Client: The target is a bacterial SCP2 sterol-binding domain-containing protein: MSTPKDIFETRIANKTANADLQKKINAVFRFDLSGPQGGTWIVDFKPGTAGVRQAPEQAQCTVGLTDTDFLAMLDGQMDPTRAFMSGKIKVTGEMMLAMKLGQLFQ

The starting nanobody, numbered sequentially along its chain, is: QVQLQESGGGLVQAGGSLRLSCAGSGRTSRITGMAWFRQAPGKEREFVSSIFLDDGDTVYRDSVKGRFTIARDNAANAVYLQMNSLKPEDTAVYYCAASLANFFLFYWGQGTQVTVSS

A model of the two together, with the target as the first chain:
């Protein structure tokens, strides 16, 4: 089974390398995952610095959720919008940037 | 676009009740859920309660379960938050939020102040 670390380092990292997505998103996100497979990942879509790294850096938009909910969303078992409206996802910082994250869950 | 307008806030003594309303206007046909969040001074905005329009499912933050009830007005694009047994820690600006179909798309109201005095 894929772990959050595997997903950030493969699937999400591939998306950050996409120049069209960098232009459309052009922002830095922080994911704070709780649970046994949790951690802090920076997902950077800014041209020139794009990439994924596991680090406790500040970001424009911070997304907090459990490791299991994160995996469920990536597997299509949980709708991210419903998860936010159910209090399963905590978004801080520039909350409007969260609307650009839909491309990560496809 | 969707506009959300909260009302019903005010000053109330501990143990009292208030009923918040959130009315939606504009392109409301695509709203999939409505929720209440709150923000106390110096704190981050936190989830309070939600109702989903497709199945009527409701969700509550643990600290308000049994005291707060969210309900939808079937005749209007509105949701209500009935707040009973209010405590000083419930003091906050209460915000209405609405989700739309497809992706992370949310609209927020301007907020209504709730102040619970001891």
């Amino acid at each position: 089974m894929s772990t959050p670390k595997d997903i950030f380092e493969t699937r999400i990292a591939n998306k950050t390398a996409n120049a069209d997505l960098q232009k459309k998103i052009n922002a830095v996100f922080r994911f704070d995952l709780s649970g046994p497979q949790g951690g802090t990942w920076i997902v950077d879509f800014k041209p020139g610095t794009a990439g994924v790294r596991q680090a406790p850096e500040q970001a424009q938009c911070t997304v907090g959720l459990t490791d299991t909910d994160f995996l469920a969303m990536l597997d299509g078992q949980m709708d991210p919008t419903r998860a936010f409206m159910s209090g399963k996802i905590k978004v801080t910082g520039e909350m409007m940037l969260a609307m650009k994250l839909g491309q990560l869950f496809q | 676009q969707v506009q959300l307008q909260e009302s019903g806030g005010g000053l109330v003594q501990a143990g009292g009740s208030l009923r918040l309303s959130c009315a939606g206007s504009g392109r409301t046909s695509r709203i999939t859920g409505m929720a209440w969040f709150r923000q106390a001074p110096g704190k981050e905005r936190e989830f309070v309660s939600s109702i989903f329009l497709d199945d009527g499912d409701t969700v509550y933050r643990d600290s308000v379960k049994g005291r707060f009830t969210i309900a939808r007005d079937n005749a209007a694009n509105a949701v209500y938050l009935q707040m009973n047994s209010l405590k000083p820690e419930d003091t906050a600006v209460y915000y209405c939020a609405a989700s739309l179909a497809n992706f992370f798309l949310f609209y927020w109201g301007q907020g209504t102040q709730v102040t619970v005095s001891s």

Consultant: All structures and outcomes here come from computational prediction, with nothing measured in a laboratory.

Client: What does the first step, V59I in the nanobody, do?

Consultant: It is predicted to impair binding. Val59 in CDR2 rests against target Ser86, as does the larger isoleucine, while binder Phe103 gains contact with target Gln106. These contacts do not explain the decline. The starting design remains the baseline.

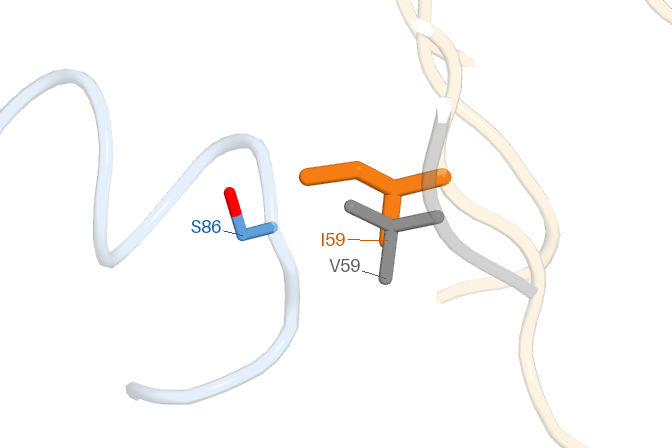
V59I beside target Ser86, with the old side chain gray, the new one orange and target residues blue. Dashes in these pictures mark polar contacts in a single prediction; the text follows the consensus of the predictions, so the two can differ.

Client: What about S50F/F52Q/S99F/F104R?

Consultant: Predicted affinity falls sharply, and no reliable pose emerges. In the baseline's CDR2, Ser50 hydrogen-bonds to the backbone of target Met85, and Phe52 lies against target Arg82 and Met85. In CDR3, Ser99 also touches Met85, while Phe104 sits among target Pro80, Thr81, Ala98, Met99 and Leu101. Crowding Met85 or putting a charge in that largely nonpolar pocket could each be costly.

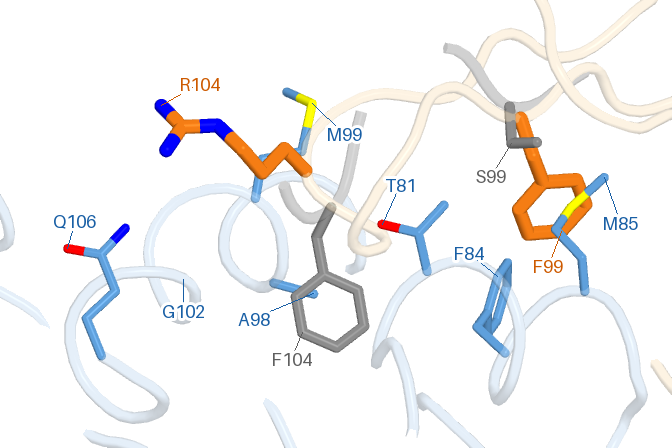
F104R and S99F laid onto the baseline pose, near target Thr81, Phe84, Met85, Ala98 and Met99.

Client: And S99T/L105A, both in CDR3?

Consultant: The pair is predicted to impair binding. Thr99 keeps the contact with target Met85 and adds Thr81, but Ala105 only grazes target Met99, which the leucine covered. Binder Ser50 gains packing against Met85, while binder Phe106 loses target Thr81 and framework Trp108 loses target Phe84. The lost packing may outweigh the gains.

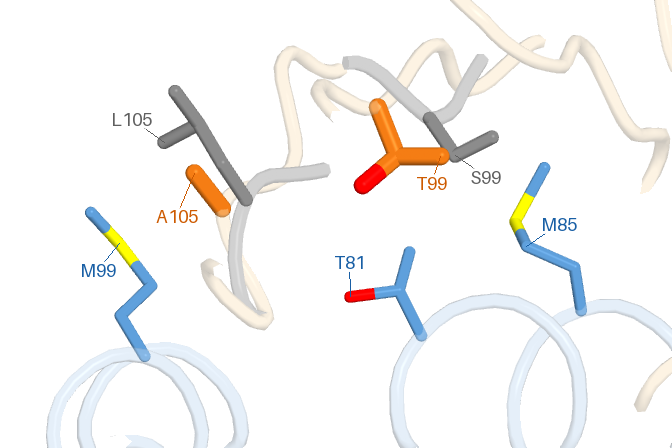
S99T/L105A with target Thr81, Met85 and Met99.

Client: How does G33P/S50T fare?

Consultant: Predicted affinity drops steeply, leaving the pose uncertain. Gly33 in CDR1 just brushes target Met85, whose backbone accepts the hydrogen bond from binder Ser50. Proline restricts a loop's backbone, and threonine adds a branch beside the hydroxyl. Either might disturb the fit around Met85.

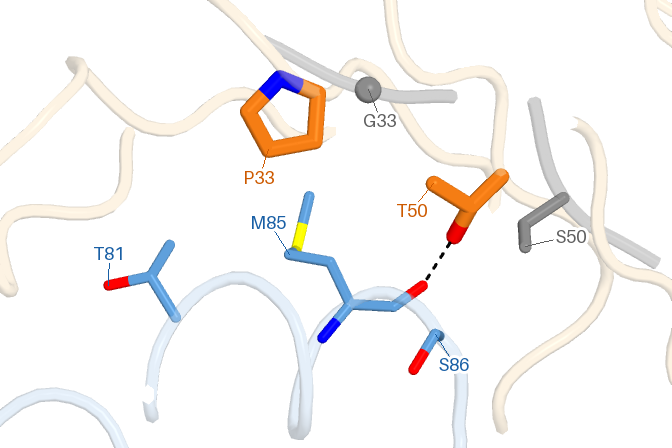
G33P/S50T near target Thr81, Met85 and Ser86.

Client: What happens with F52I/L100T?

Consultant: This step is predicted to impair binding severely, and the complex cannot be placed with confidence. Binder Phe52 offers a flat ring to target Arg82 and Met85, whereas Leu100 in CDR3 hardly reaches target Thr81. Losing the ring is a plausible cause, though Leu100 could matter for loop shape.

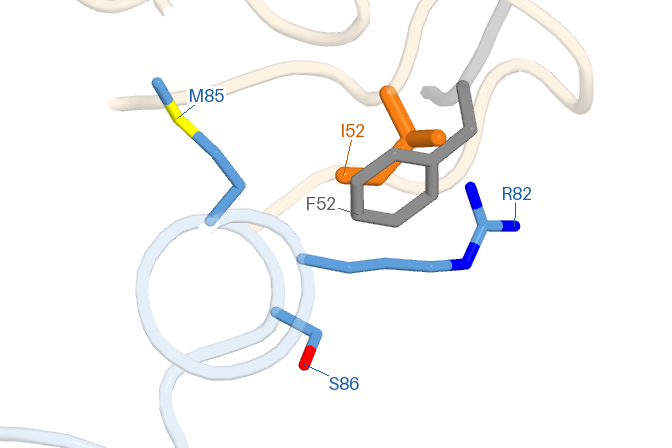
F52I with target Arg82, Met85 and Ser86.

Client: What does D57M do by itself?

Consultant: Predicted affinity is essentially unchanged. Asp57 in CDR2 forms a salt bridge with target Arg82, which the neutral methionine scarcely touches. That bridge seems dispensable, perhaps because binder Asp54 and Asp55 also pair with the arginine. With no gain, the baseline keeps Asp57.

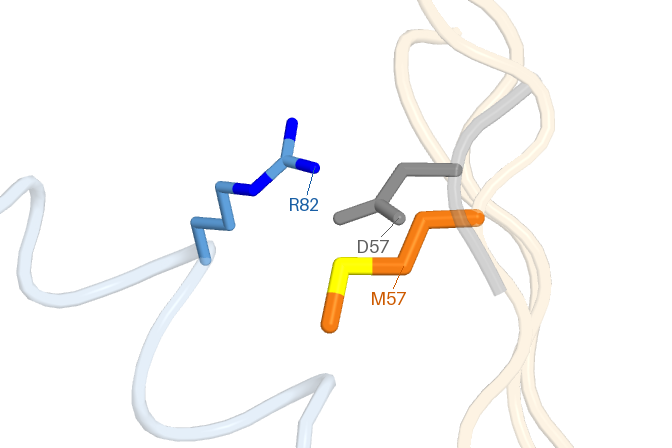
D57M beside target Arg82.

Client: And D54A, in the same loop?

Consultant: It is predicted to impair binding. Binder Asp54 forms a salt bridge with target Arg82, while alanine makes no lasting contact with the target. The acidic positions appear unequal: in this baseline, the carboxylate at 54 seems to contribute more than the one at 57.

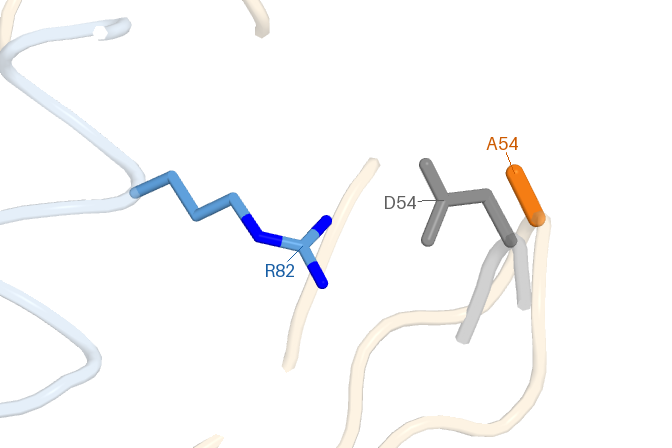
D54A beside target Arg82.

Client: What comes of A35W?

Consultant: Predicted affinity falls, and there is no dependable pose. Ala35 in CDR1 sits against target Met85 with only a methyl group. Tryptophan probably takes up space that the methionine needs.

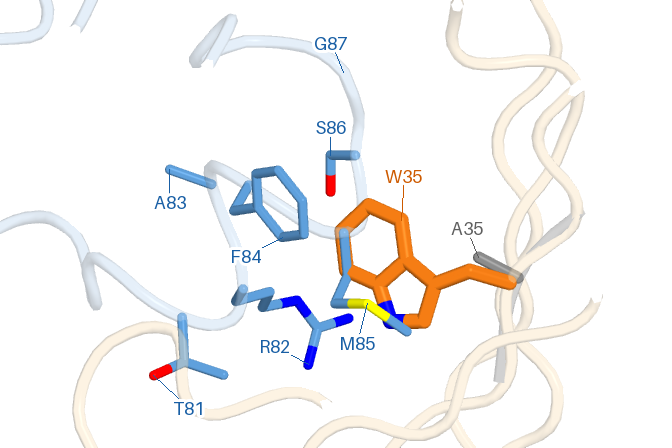
A35W laid onto the baseline pose, with target residues Thr81 through Gly87.

Client: How about F52Q/A98Y/S99F/L105F?

Consultant: Together they are predicted to impair binding heavily, with the pose unresolved. Binder Phe52 gives up its ring against target Arg82 and Met85. New rings replace binder Ala98, which skims Met85, Ser99, which packs against it, and Leu105, which meets target Met99. F52Q and S99F were also in the earlier four-substitution variant, making them suspects, but neither is tested alone.

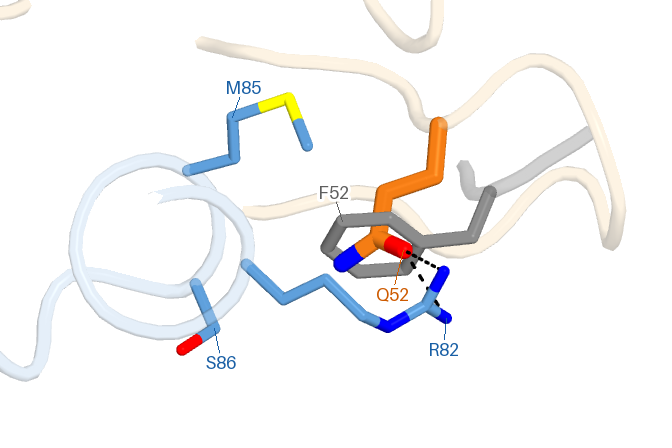
F52Q with target Arg82, Met85 and Ser86.

Client: What is the result of G33A/F103K?

Consultant: Predicted affinity rises, and this becomes the baseline. Binder Ala33 packs against target Met85, where glycine made only a glancing contact. Lys103 in CDR3 preserves the hydrogen bond to target Thr81, which uses the binder's backbone and so needs no ring. Binder Phe106 also gains target Met99. The added methyl may fill a small gap, but the credit belongs to the pair.

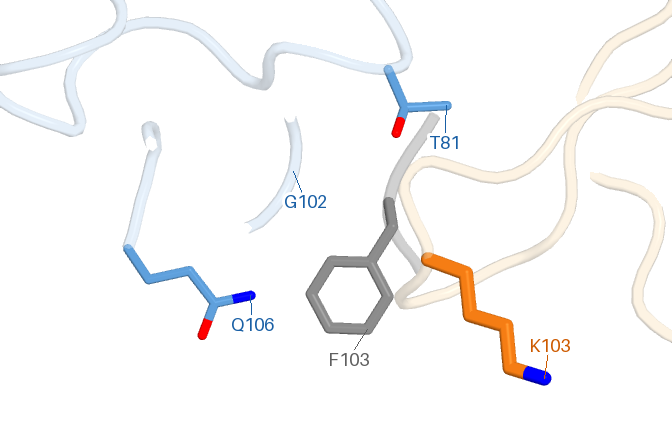
F103K with target Thr81, Gly102 and Gln106.

Client: What does F104W do on that baseline?

Consultant: It is predicted to improve binding and is carried forward. Like the phenylalanine, binder Trp104 contacts target Pro80, Thr81, Met99, Gly102 and Phe105. It no longer packs against target Ala98 and Leu101, but reaches Phe84 and Ile89. Its side chain also hydrogen-bonds to the target backbone at Ala98 and Met99, and its own backbone bonds to Thr81. The indole seems to suit this pocket by combining a broad nonpolar face with an NH donor.

Nearby, binder Ala97 gains target Met85 and binder Asn102 makes a backbone hydrogen bond to target Asp79, while binder Leu105 loses target Met99.

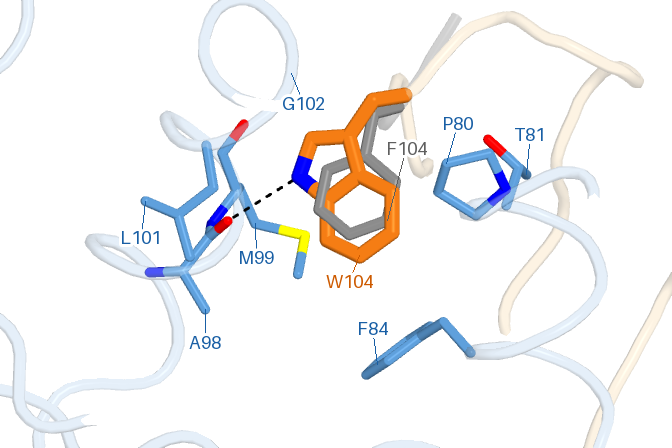
F104W among target Pro80, Thr81, Phe84, Ala98, Met99, Leu101 and Gly102.

Client: And S99A/L100A/N102G/W104F?

Consultant: Predicted affinity falls a long way. Binder Ala99 still meets target Met85, and Ala100 stays marginal at target Thr81. However, binder Gly102 loses the bond to target Asp79, binder Ala97 leaves Met85, and Phe104 lacks tryptophan's hydrogen bonds and its reach to target Phe84 and Ile89. Undoing the previous step probably explains part of the drop, and glycine may also loosen the loop.

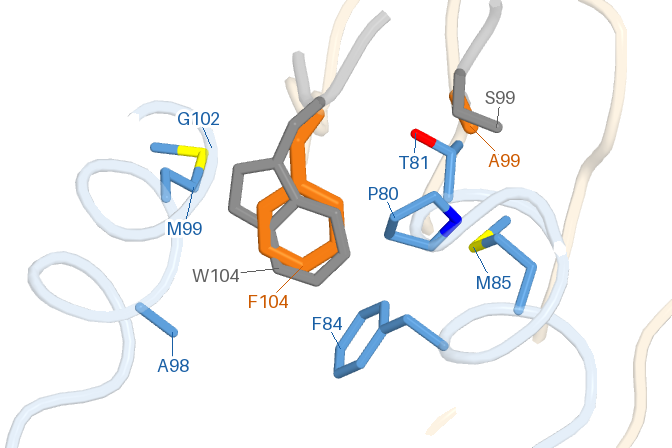
W104F and S99A with target Pro80, Thr81, Phe84, Met85, Ala98, Met99 and Gly102.

Client: Where does F52Y/D55N/A97S/N102H lead?

Consultant: The combination is predicted to impair binding. Binder Tyr52 stays against target Arg82 and hydrogen-bonds to its backbone, but loses phenylalanine's contacts with target Met85 and Ser86. Neutral Asn55 gives up the salt bridge to Arg82, and binder Asp57 loses its bridge too. Binder Ser97 keeps Met85, and His102 adds packing to the bond with target Asp79, while Lys103 loses its bond to target Thr81. Weaker charge pairing and less cover for Met85 may both contribute.

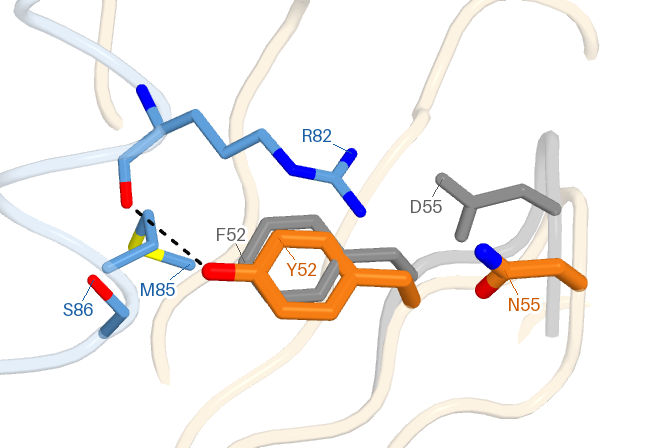
F52Y and D55N with target Arg82, Met85 and Ser86.

Client: What about A35Y/N102H/W104L/F106S?

Consultant: Predicted affinity plunges, and no trustworthy pose remains. Tyrosine puts bulk where binder Ala35 meets target Met85, and histidine replaces the asparagine bonded to target Asp79. Leucine cannot supply the ring or NH of binder Trp104. Serine removes the ring of binder Phe106, which spans target Thr81, Phe84, Met85 and Met99. Several of these changes could plausibly disrupt the interface.

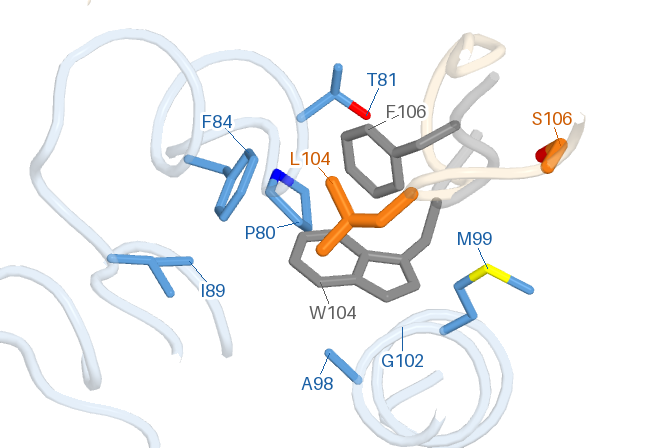
W104L and F106S with target Pro80, Thr81, Phe84, Ile89, Ala98, Met99 and Gly102.

Client: And A35M/F106N?

Consultant: This is predicted to impair binding greatly, again without a credible pose. Binder Ala35 grows beside target Met85, and a small polar amide replaces binder Phe106 against target Phe84, Met85 and Met99. Crowding and lost hydrophobic packing are both likely, and this step cannot separate them.

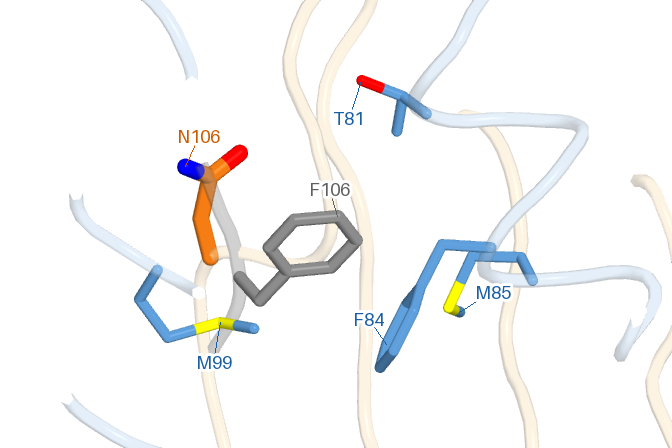
F106N laid onto the baseline pose, with target Thr81, Phe84, Met85 and Met99.

Client: What does D54E/D57E/A98W/N102I do?

Consultant: Predicted affinity rises, giving a new baseline. Binder Glu57 keeps the salt bridge to target Arg82, while Glu54 has no persistent target contact. Binder Trp98, like the alanine, only brushes target Met85. Ile102 retains the backbone bond to target Asp79 and now packs against it, and binder Trp108 gains target Met99. Meanwhile binder Val59 loses target Ser86, and Lys103 loses its bond to target Thr81.

The new packing may help, but no substitution is isolated. Unlike in D54A, the bridge from position 54 disappears while the design gains overall, so it is not indispensable.

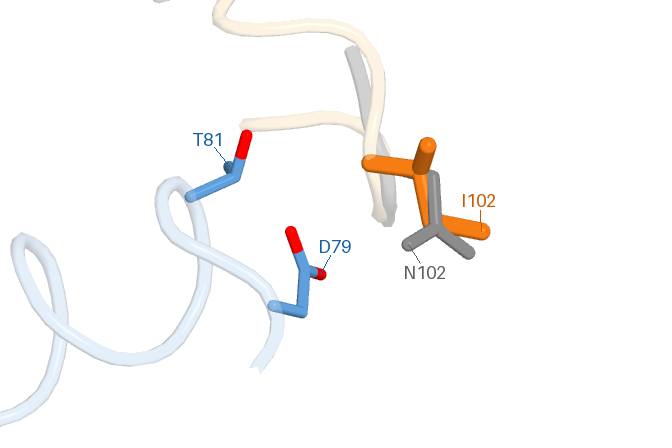
N102I with target Asp79 and Thr81.

Client: Which design comes out best overall?

Consultant: This latest baseline, carrying G33A/F103K, F104W and D54E/D57E/A98W/N102I. Its predicted affinity is far above the start, and its modelled interface is confident.

Its sequence is: QVQLQESGGGLVQAGGSLRLSCAGSGRTSRITAMAWFRQAPGKEREFVSSIFLEDGETVYRDSVKGRFTIARDNAANAVYLQMNSLKPEDTAVYYCAWSLAIKWLFYWGQGTQVTVSS

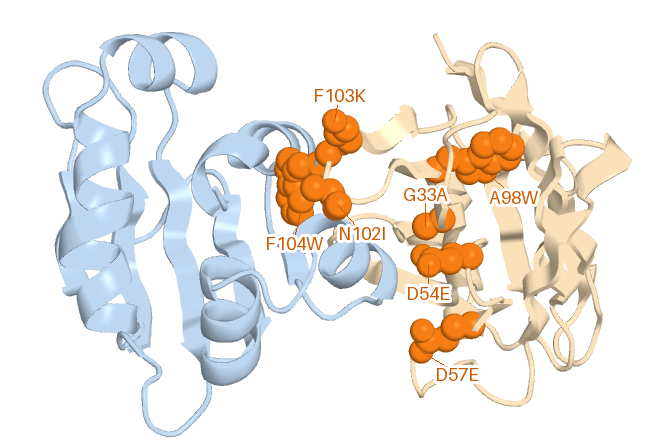
The final complex, with the target pale blue, the binder pale orange and side chains that differ from the start as orange spheres.

Client: So what does this target want from a binder?

Consultant: The predictions favor aromatic CDR3 residues against its nonpolar helical surface. The clearest case is binder Trp104, filling the pocket around target Pro80, Phe84, Ile89 and Met99 while hydrogen-bonding to the backbone. Binder Phe106 and framework Phe37 and Trp108 extend the cover over Phe84.

Around target Met85, they favor small residues at binder positions 33, 35, 50, 97 and 99, flanked by Phe47 and Phe52, with Ser50 bonding to the target backbone. Target Arg82 suits acidic CDR2 partners, here Asp55 and Glu57, although the exact set can vary. At target Asp79, binder Ile102 offers both packing and a backbone hydrogen bond.

The predictions argue against bulk at binder position 35 and against replacing Trp104 with a smaller ring. Less certainly, since these changes came in groups, they discourage a ring at 99, losing the rings at 52 or 106, and removing several salt bridges to target Arg82 at once.